User: The target is a DUF2846 domain-containing protein from Acinetobacter: MIRSGSLVLLSLLLTACGTPLSTYNKPSNLLFQQKDGNSNQVIHVYRDNKLCLNDDKNRQVCPINFYIDDFKAGTFYINNKANYYLKPDAYVLKVKSCKTECATYVFKLDLNNQLKAPDFKISIDENDKPFITQISTQGVS

The starting antibody Fv, with heavy (H:) and light (L:) chains each numbered sequentially, is: VH: QVQLVQSGAEVKKPGASVKVSCKASGYNFLDYGMHWVRQAPGQGLEWMGYISAEDDLTKYNEKFRGKATMTSDTSASTAYMELSSLRSDDTAVYYCARFSDTDNSFAYWGQGTTVTVSS VL: DIVMTQSPSTLSASVGDRVTITCKASQDIQDRLAWYQQKPGKAPKLLISDADTLQSGVPSRFSGSGSGTEFTLTISSLQPDDFATYFCQQYYSVPPTFGQGTKLEIK

This is the structural model for those sequences.
Amino acid sequence: MIRSGSLVLLSLLLTACGTPLSTYNKPSNLLFQQKDGNSNQVIHVYRDNKLCLNDDKNRQVCPINFYIDDFKAGTFYINNKANYYLKPDAYVLKVKSCKTECATYVFKLDLNNQLKAPDFKISIDENDKPFITQISTQGVS
Amino acid sequence: QVQLVQSGAEVKKPGASVKVSCKASGYNFLDYGMHWVRQAPGQGLEWMGYISAEDDLTKYNEKFRGKATMTSDTSASTAYMELSSLRSDDTAVYYCARFSDTDNSFAYWGQGTTVTVSS
Amino acid sequence: DIVMTQSPSTLSASVGDRVTITCKASQDIQDRLAWYQQKPGKAPKLLISDADTLQSGVPSRFSGSGSGTEFTLTISSLQPDDFATYFCQQYYSVPPTFGQGTKLEIK
Repeated sequence: MIRSGSLVLLSLLLTACGTPLSTYNKPSNLLFQQKDGNSNQVIHVYRDNKLCLNDDKNRQVCPINFYIDDFKAGTFYINNKANYYLKPDAYVLKVKSCKTECATYVFKLDLNNQLKAPDFKISIDENDKPFITQISTQGVS
Repeated sequence: QVQLVQSGAEVKKPGASVKVSCKASGYNFLDYGMHWVRQAPGQGLEWMGYISAEDDLTKYNEKFRGKATMTSDTSASTAYMELSSLRSDDTAVYYCARFSDTDNSFAYWGQGTTVTVSS
Repeated sequence: DIVMTQSPSTLSASVGDRVTITCKASQDIQDRLAWYQQKPGKAPKLLISDADTLQSGVPSRFSGSGSGTEFTLTISSLQPDDFATYFCQQYYSVPPTFGQGTKLEIK
């Protein structure tokens, strides 16, 4: 039984059985990944390290699905991040998590008047309900 | 079992308006947006836009901005699309459609509503 | 907008033939492509999503392949029920866009 990354015995010792780290390395089902002349505005989206109740980093059953205008744009595990390239326009951002029932959170975004690329944090609250917040775009000071 | 049932065919004169309905059943209407797709006679398919019943937010294909207005009635699990200032080139079949449970393909379609605009 | 171009526009074939329909995207859409079948007077029916994922209830003689900018739909042994118009559709970016269609006719 061999994990990705190598057949080196030292790698097997370091990545012992039951640690499928590659499964959680990046968001899956990404859309809006192509920068071009029309889709030249970027947003930065990341999920923080907050685990759902009874999850751990090696066994996550609570990914958060991210949507732009009803379109599923990515599935985020903890510490996942992605950039999205959009036209200047207004958008509806949604996050959804389904354990026993689904919970959603909506954030309205207007890129028409943005001076800087906005950052968004995806997280969960103490009741395993997802949310998304815009992080300040102020520089270091 | 997801079902989308649309209102019946319409014959209109130029300058009139028409409102097409799409009644959804077999899923929670708030969980998915309702999309609208146009097919002119002998032509391909064009995405027109969508409405979310959860927040009443809409997004239109620019080609149809000002022509189409999408609304919904959550208590009736019904989406609507109104076409205004009808012209003969608005003659088409209009479909409502919903995304698959797992991706952004259109897994569920209404039967279509034929709108004929003639003098 | 991403332009989807299908070829051929019309294809004549006999029952039992292997047919291939192609779809070309004007830019890289990864695997975010669906195939639909449409019969006269009916709504489109989803056959394949994500370029190669066969939908439940769709016969195994249908298959899809490709990524990036070029995609194919293959019917391995054509049946009478398969004479219809076929559309590809990208859902990589908004607006989602459809190919112009390929009409598959009985020879």

All structures and effects on binding discussed here are predictions, not laboratory measurements.

In the first round, do H:Y32F, H:D55F and H:F99L weaken the interaction with the target?

Advisor: No, the predicted interaction tightens, and this variant becomes the parent. H:D55F trades a salt bridge with target K94 for contact with V92 and V106, nonpolar strand residues that plausibly suit an aromatic ring. H:L99 keeps the contacts with target D70 and F71, while H:F32 only grazes D70. H:E54 loses its bonds to target K94 and T104. No single change can be credited.

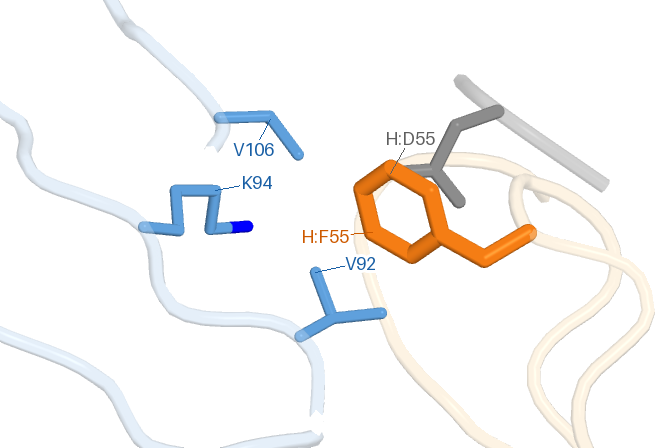
H:D55F beside target V92, K94 and V106, with the old side chain gray, the new one orange and target residues blue. Only one of the repeated predictions is pictured each time, with dashes for its possible hydrogen bonds; the description keeps to bonds found in a majority of the models.

User: Does the variant with H:T58A, H:N104E and L:R32K represent an improvement in binding?

Advisor: No, a large predicted regression, so the parent stays. H:E104 keeps asparagine's contacts with target F71 and K72, but H:T102 loses its backbone hydrogen bond to K72, suggesting that the longer side chain unsettles CDR-H3. L:K32 bonds to target N29 instead of the L30 backbone, and H:58 makes no steady contact either way.

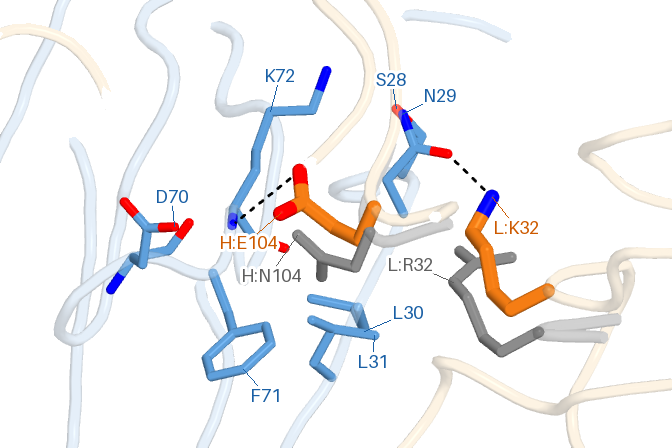
H:N104E and L:R32K with target N29, L30, F71 and K72.

User: Is binding worse or better with H:G33H and H:H35M?

Advisor: Far worse in the prediction, and both are dropped. H:H33 adds hydrogen bonds to the backbone of target D69 and D70. However, H:M35 cannot keep histidine's hydrogen bond to D70, and H:Y50 and H:L99 also lose touch with that aspartate. Crowding and the missing polar partner may both matter.

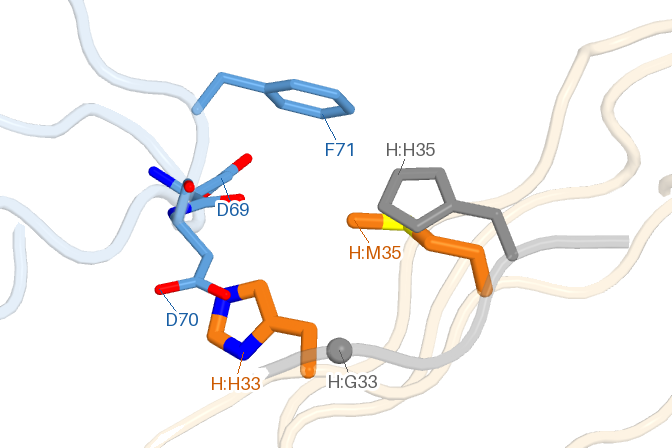
H:G33H and H:H35M with target D69, D70 and F71.

User: Would one anticipate the variant with H:S52D, H:T58A and L:R32K to bind less well than the parent?

Advisor: No, better binding is expected, and it becomes the parent. H:D52 rests against target V92, where serine had no steady contact. H:E54 now reaches target V106, H:F55 reaches F107, and H:W47 regains F71. L:K32 again bonds to target N29, while H:A58 stays out of contact. Those two changes also appeared in round two, which points to H:N104E as the likely problem there.

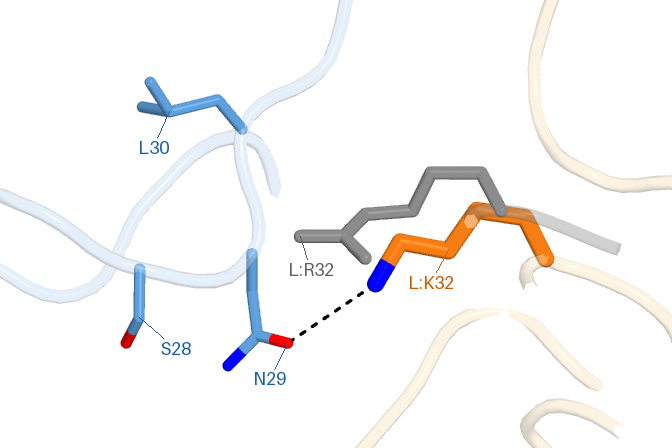
L:R32K with target S28, N29 and L30.

User: Evaluate how H:D31G and L:K32N affect this binder.

Advisor: It probably matches the parent in predicted binding, and the parent is retained. H:G31 gives up a hydrogen bond to target T104 and only brushes K94 and K96, while L:N32 loses the bond to N29. Neither bond seems essential.

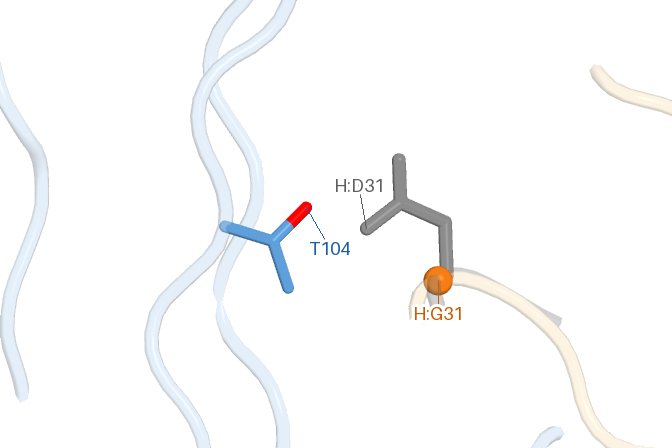
H:D31G with target T104.

User: What happens to binding with H:N104Q and L:Y92K?

Advisor: It is predicted to go down, so neither is kept. H:Q104 holds target F71 and K72 and adds a bond to the D70 backbone. L:K92 bonds to the target L30 backbone, where tyrosine only skimmed L31 and Q34. Yet H:T102 again loses its bond to K72, and H:R65 nears the like-charged target K87. Extra length at H:104 may cost more than the new bonds return.

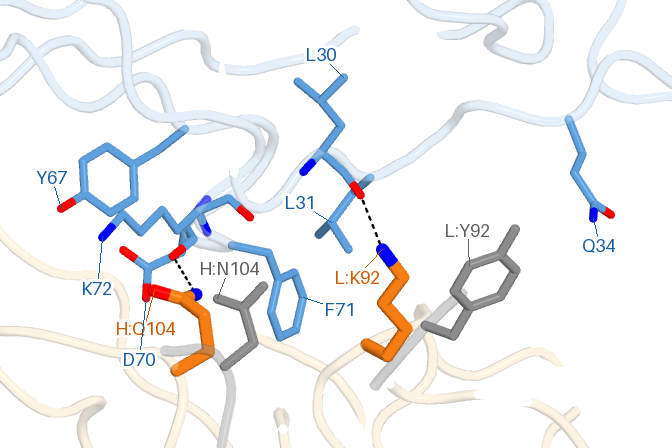
H:N104Q and L:Y92K with target L30, L31, Q34, D70, F71 and K72.

User: Do H:D31W, H:G33Y and H:L57M weaken the interaction?

Advisor: Yes, the modelled interaction weakens greatly, and the parent stands. H:Y33 presses against target D69 and D70, while H:Y50 loses D70 and H:D52 loses V92, as though the ring displaces its neighbours. H:M57 retains only A90 of leucine's contacts with target A90, Y91 and V92. H:W31 loses the bond to target T104.

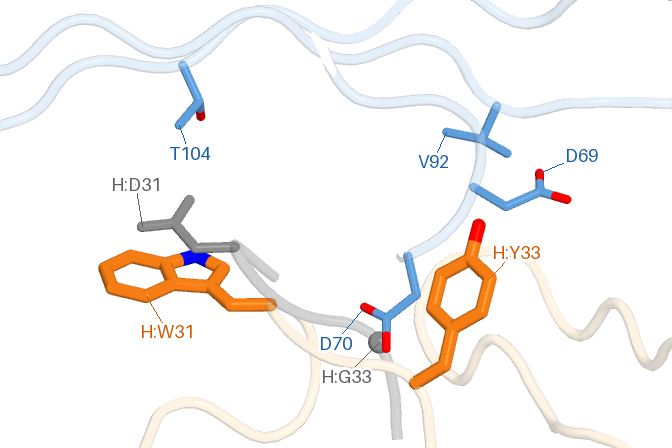
H:G33Y and H:D31W with target D69, D70, V92 and T104.

User: Do H:D31N, H:L57D and L:Y92H improve binding?

Advisor: No, a regression is predicted, and they are discarded. H:D57 forms a salt bridge with target K108 but abandons A90, Y91 and V92, suggesting that nonpolar coverage of this strand is worth more than the charge pair. H:N31 loses the bond to target T104, and L:H92 remains marginal, like the tyrosine.

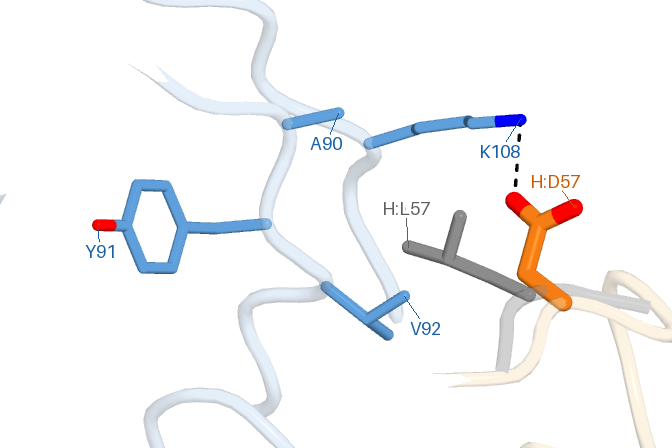
H:L57D with target A90, Y91, V92 and K108.

User: Is binding worse or better with H:H35N, H:Y50R and H:D101Y?

Advisor: Much worse, as computed, so none carries forward. H:R50 forms salt bridges with target D69 and D70, both of which tyrosine already touched. But the shorter H:N35 loses the D70 hydrogen bond and scarcely reaches F71, while H:D52 now lies near D70, acid against acid. H:Y101 loses a faint contact with target Y67, and contacts elsewhere with V106, F107 and K72 disappear. The salt bridges apparently cannot offset this disruption.

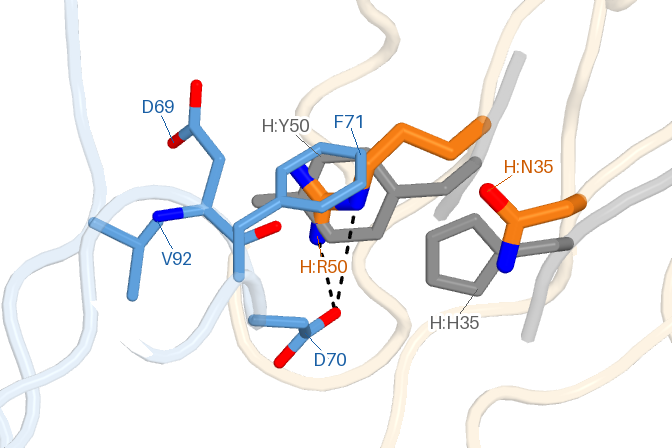
H:Y50R and H:H35N with target D69, D70, F71 and V92.

User: Is the variant with H:G33A, H:F55L and H:K59G expected to bind less well than the parent?

Advisor: Yes, weaker binding is predicted, and the parent remains. H:G59 forfeits lysine's salt bridges with target D69 and D89 and its bond to the A90 backbone. H:L55 keeps only V106 of the ring's contacts with target V92, V106, F107 and K108. H:A33 touches target D70 but loses its backbone bond there. The pose also shifts, making blame hard to divide.

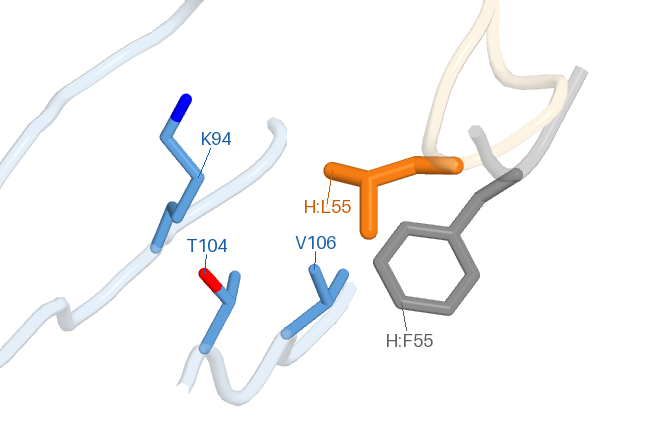
H:F55L with target K94, T104 and V106, the old binder overlaid on the new pose.

User: Evaluate H:E54V and L:Y92N against the parent.

Advisor: This variant is predicted to outperform the parent and replaces it. H:V54 lies against target V106, as glutamate did, and L:N92 only grazes L31, much like tyrosine. Valine may suit that nonpolar neighbour better than a charge does, but the contacts themselves do not explain the gain.

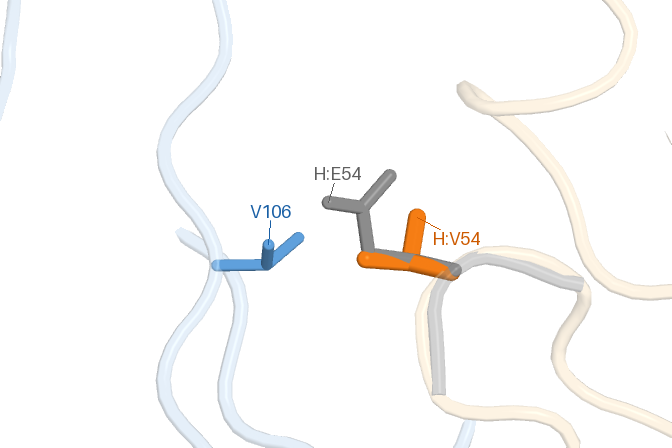
H:E54V with target V106.

User: What happens to binding with H:F55D and L:K32R?

Advisor: It likely goes down, according to the prediction, so both reversions are dropped. H:D55 pairs with target K108 but leaves V92, V106 and F107. H:D52 gains a salt bridge with target K94, while H:D31 loses its backbone bond there. L:R32 moves from target N29 to L30 and L31. Again, salt bridges seem a poor substitute for nonpolar contact on these strands.

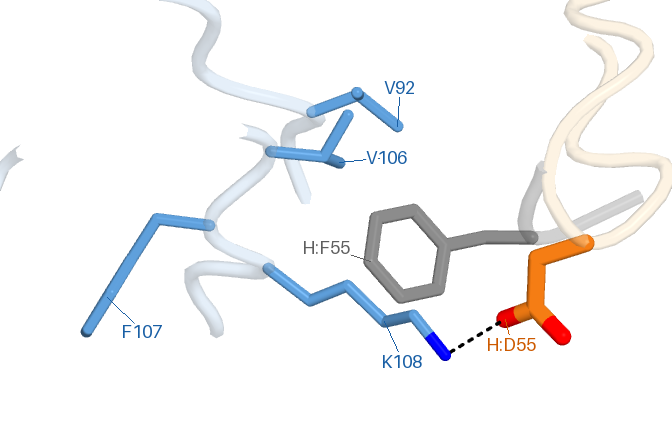
H:F55D with target V92, V106, F107 and K108.

User: Do H:L57W, H:K59F and L:V94I weaken the interaction?

Advisor: Yes, predicted binding falls sharply, and the parent is kept. H:F59 touches target D69 and Y91 but offers no charge to D69 and D89, probably an important loss. H:W57 keeps target A90 and reaches K108 but leaves Y91 and V92. L:I94 preserves valine's contacts with target F32 and F71.

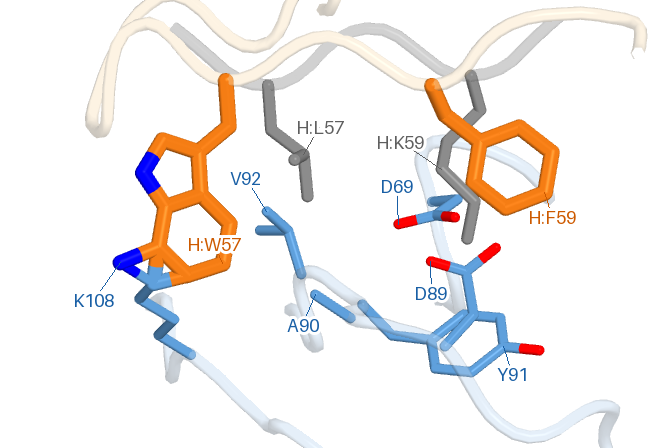
H:K59F and H:L57W with target D69, D89, A90, Y91, V92 and K108.

User: Is the variant with H:D103N and L:K32R an improvement?

Advisor: No, predicted binding is neither better nor worse, so the parent stays. H:103 has no steady target contact in either form. L:R32 touches target N29 and bonds to the L30 backbone instead, apparently an even exchange.

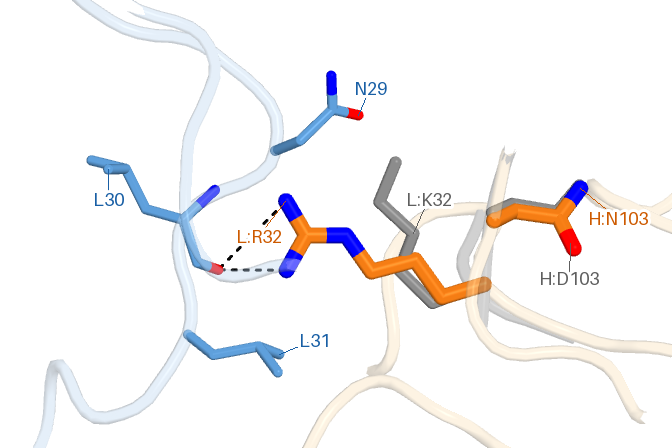
L:K32R and H:D103N with target N29, L30 and L31.

User: Is binding worse or better with H:F55V and H:N104L?

Advisor: It is predicted to be far worse, and neither is adopted. The smaller H:V55 reaches only target V92. H:L104 keeps target F71 and K72 and adds L31, but its side chain cannot hydrogen-bond to the K72 backbone. The backbone bonds from H:T102 to target K72 and H:D31 to K94 also go, though H:D52 pairs with K94. Either change could contribute.

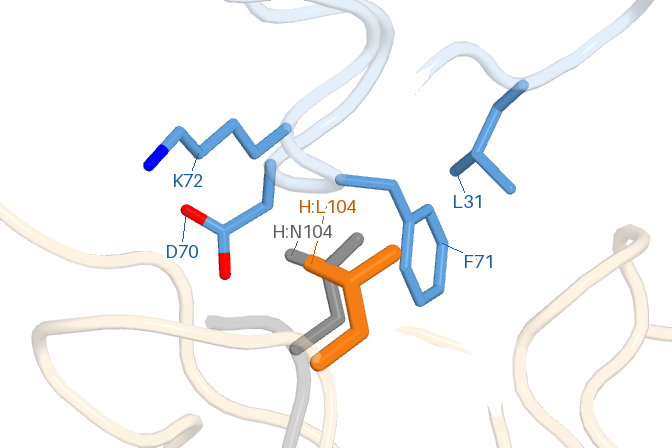
H:N104L with target L31, D70, F71 and K72.

User: Which design is best overall, and what does this target want from a binder?

Advisor: The best is the parent from round eleven: VH: QVQLVQSGAEVKKPGASVKVSCKASGYNFLDFGMHWVRQAPGQGLEWMGYIDAVFDLAKYNEKFRGKATMTSDTSASTAYMELSSLRSDDTAVYYCARLSDTDNSFAYWGQGTTVTVSS VL: DIVMTQSPSTLSASVGDRVTITCKASQDIQDKLAWYQQKPGKAPKLLISDADTLQSGVPSRFSGSGSGTEFTLTISSLQPDDFATYFCQQYNSVPPTFGQGTKLEIK

It carries H:Y32F, H:S52D, H:E54V, H:D55F, H:T58A, H:F99L, L:R32K and L:Y92N. It is predicted to bind far better than the start, with a confidently modelled interface.

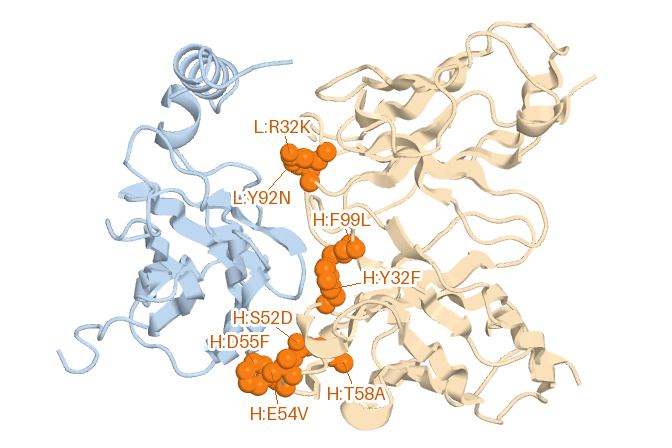
The final complex, with the target pale blue, the binder pale orange and side chains that differ from the start as orange spheres.

Because the changes come in groups, preferences at single positions are inferences. Over the target strands bearing V92 and V106, the predictions favor nonpolar side chains: phenylalanine at H:55, leucine at H:57 and possibly valine at H:54. Beside target D69 and D89, they favor the positive charge of H:K59.

Around target D69 to K72, they favor a close fit: glycine at H:33, a hydrogen-bonding histidine at H:35, tyrosine at H:50 and a short, polar asparagine at H:104. H:W47, H:L99, L:V94 and L:P96 give target F71 nonpolar surroundings. H:31, H:103 and L:32 appear more tolerant.

The predictions disfavor bulk at H:33, replacing H:H35 or H:K59, longer or nonpolar side chains at H:104, smaller ones at H:55, and trading nonpolar contact at H:55 or H:57 for a salt bridge.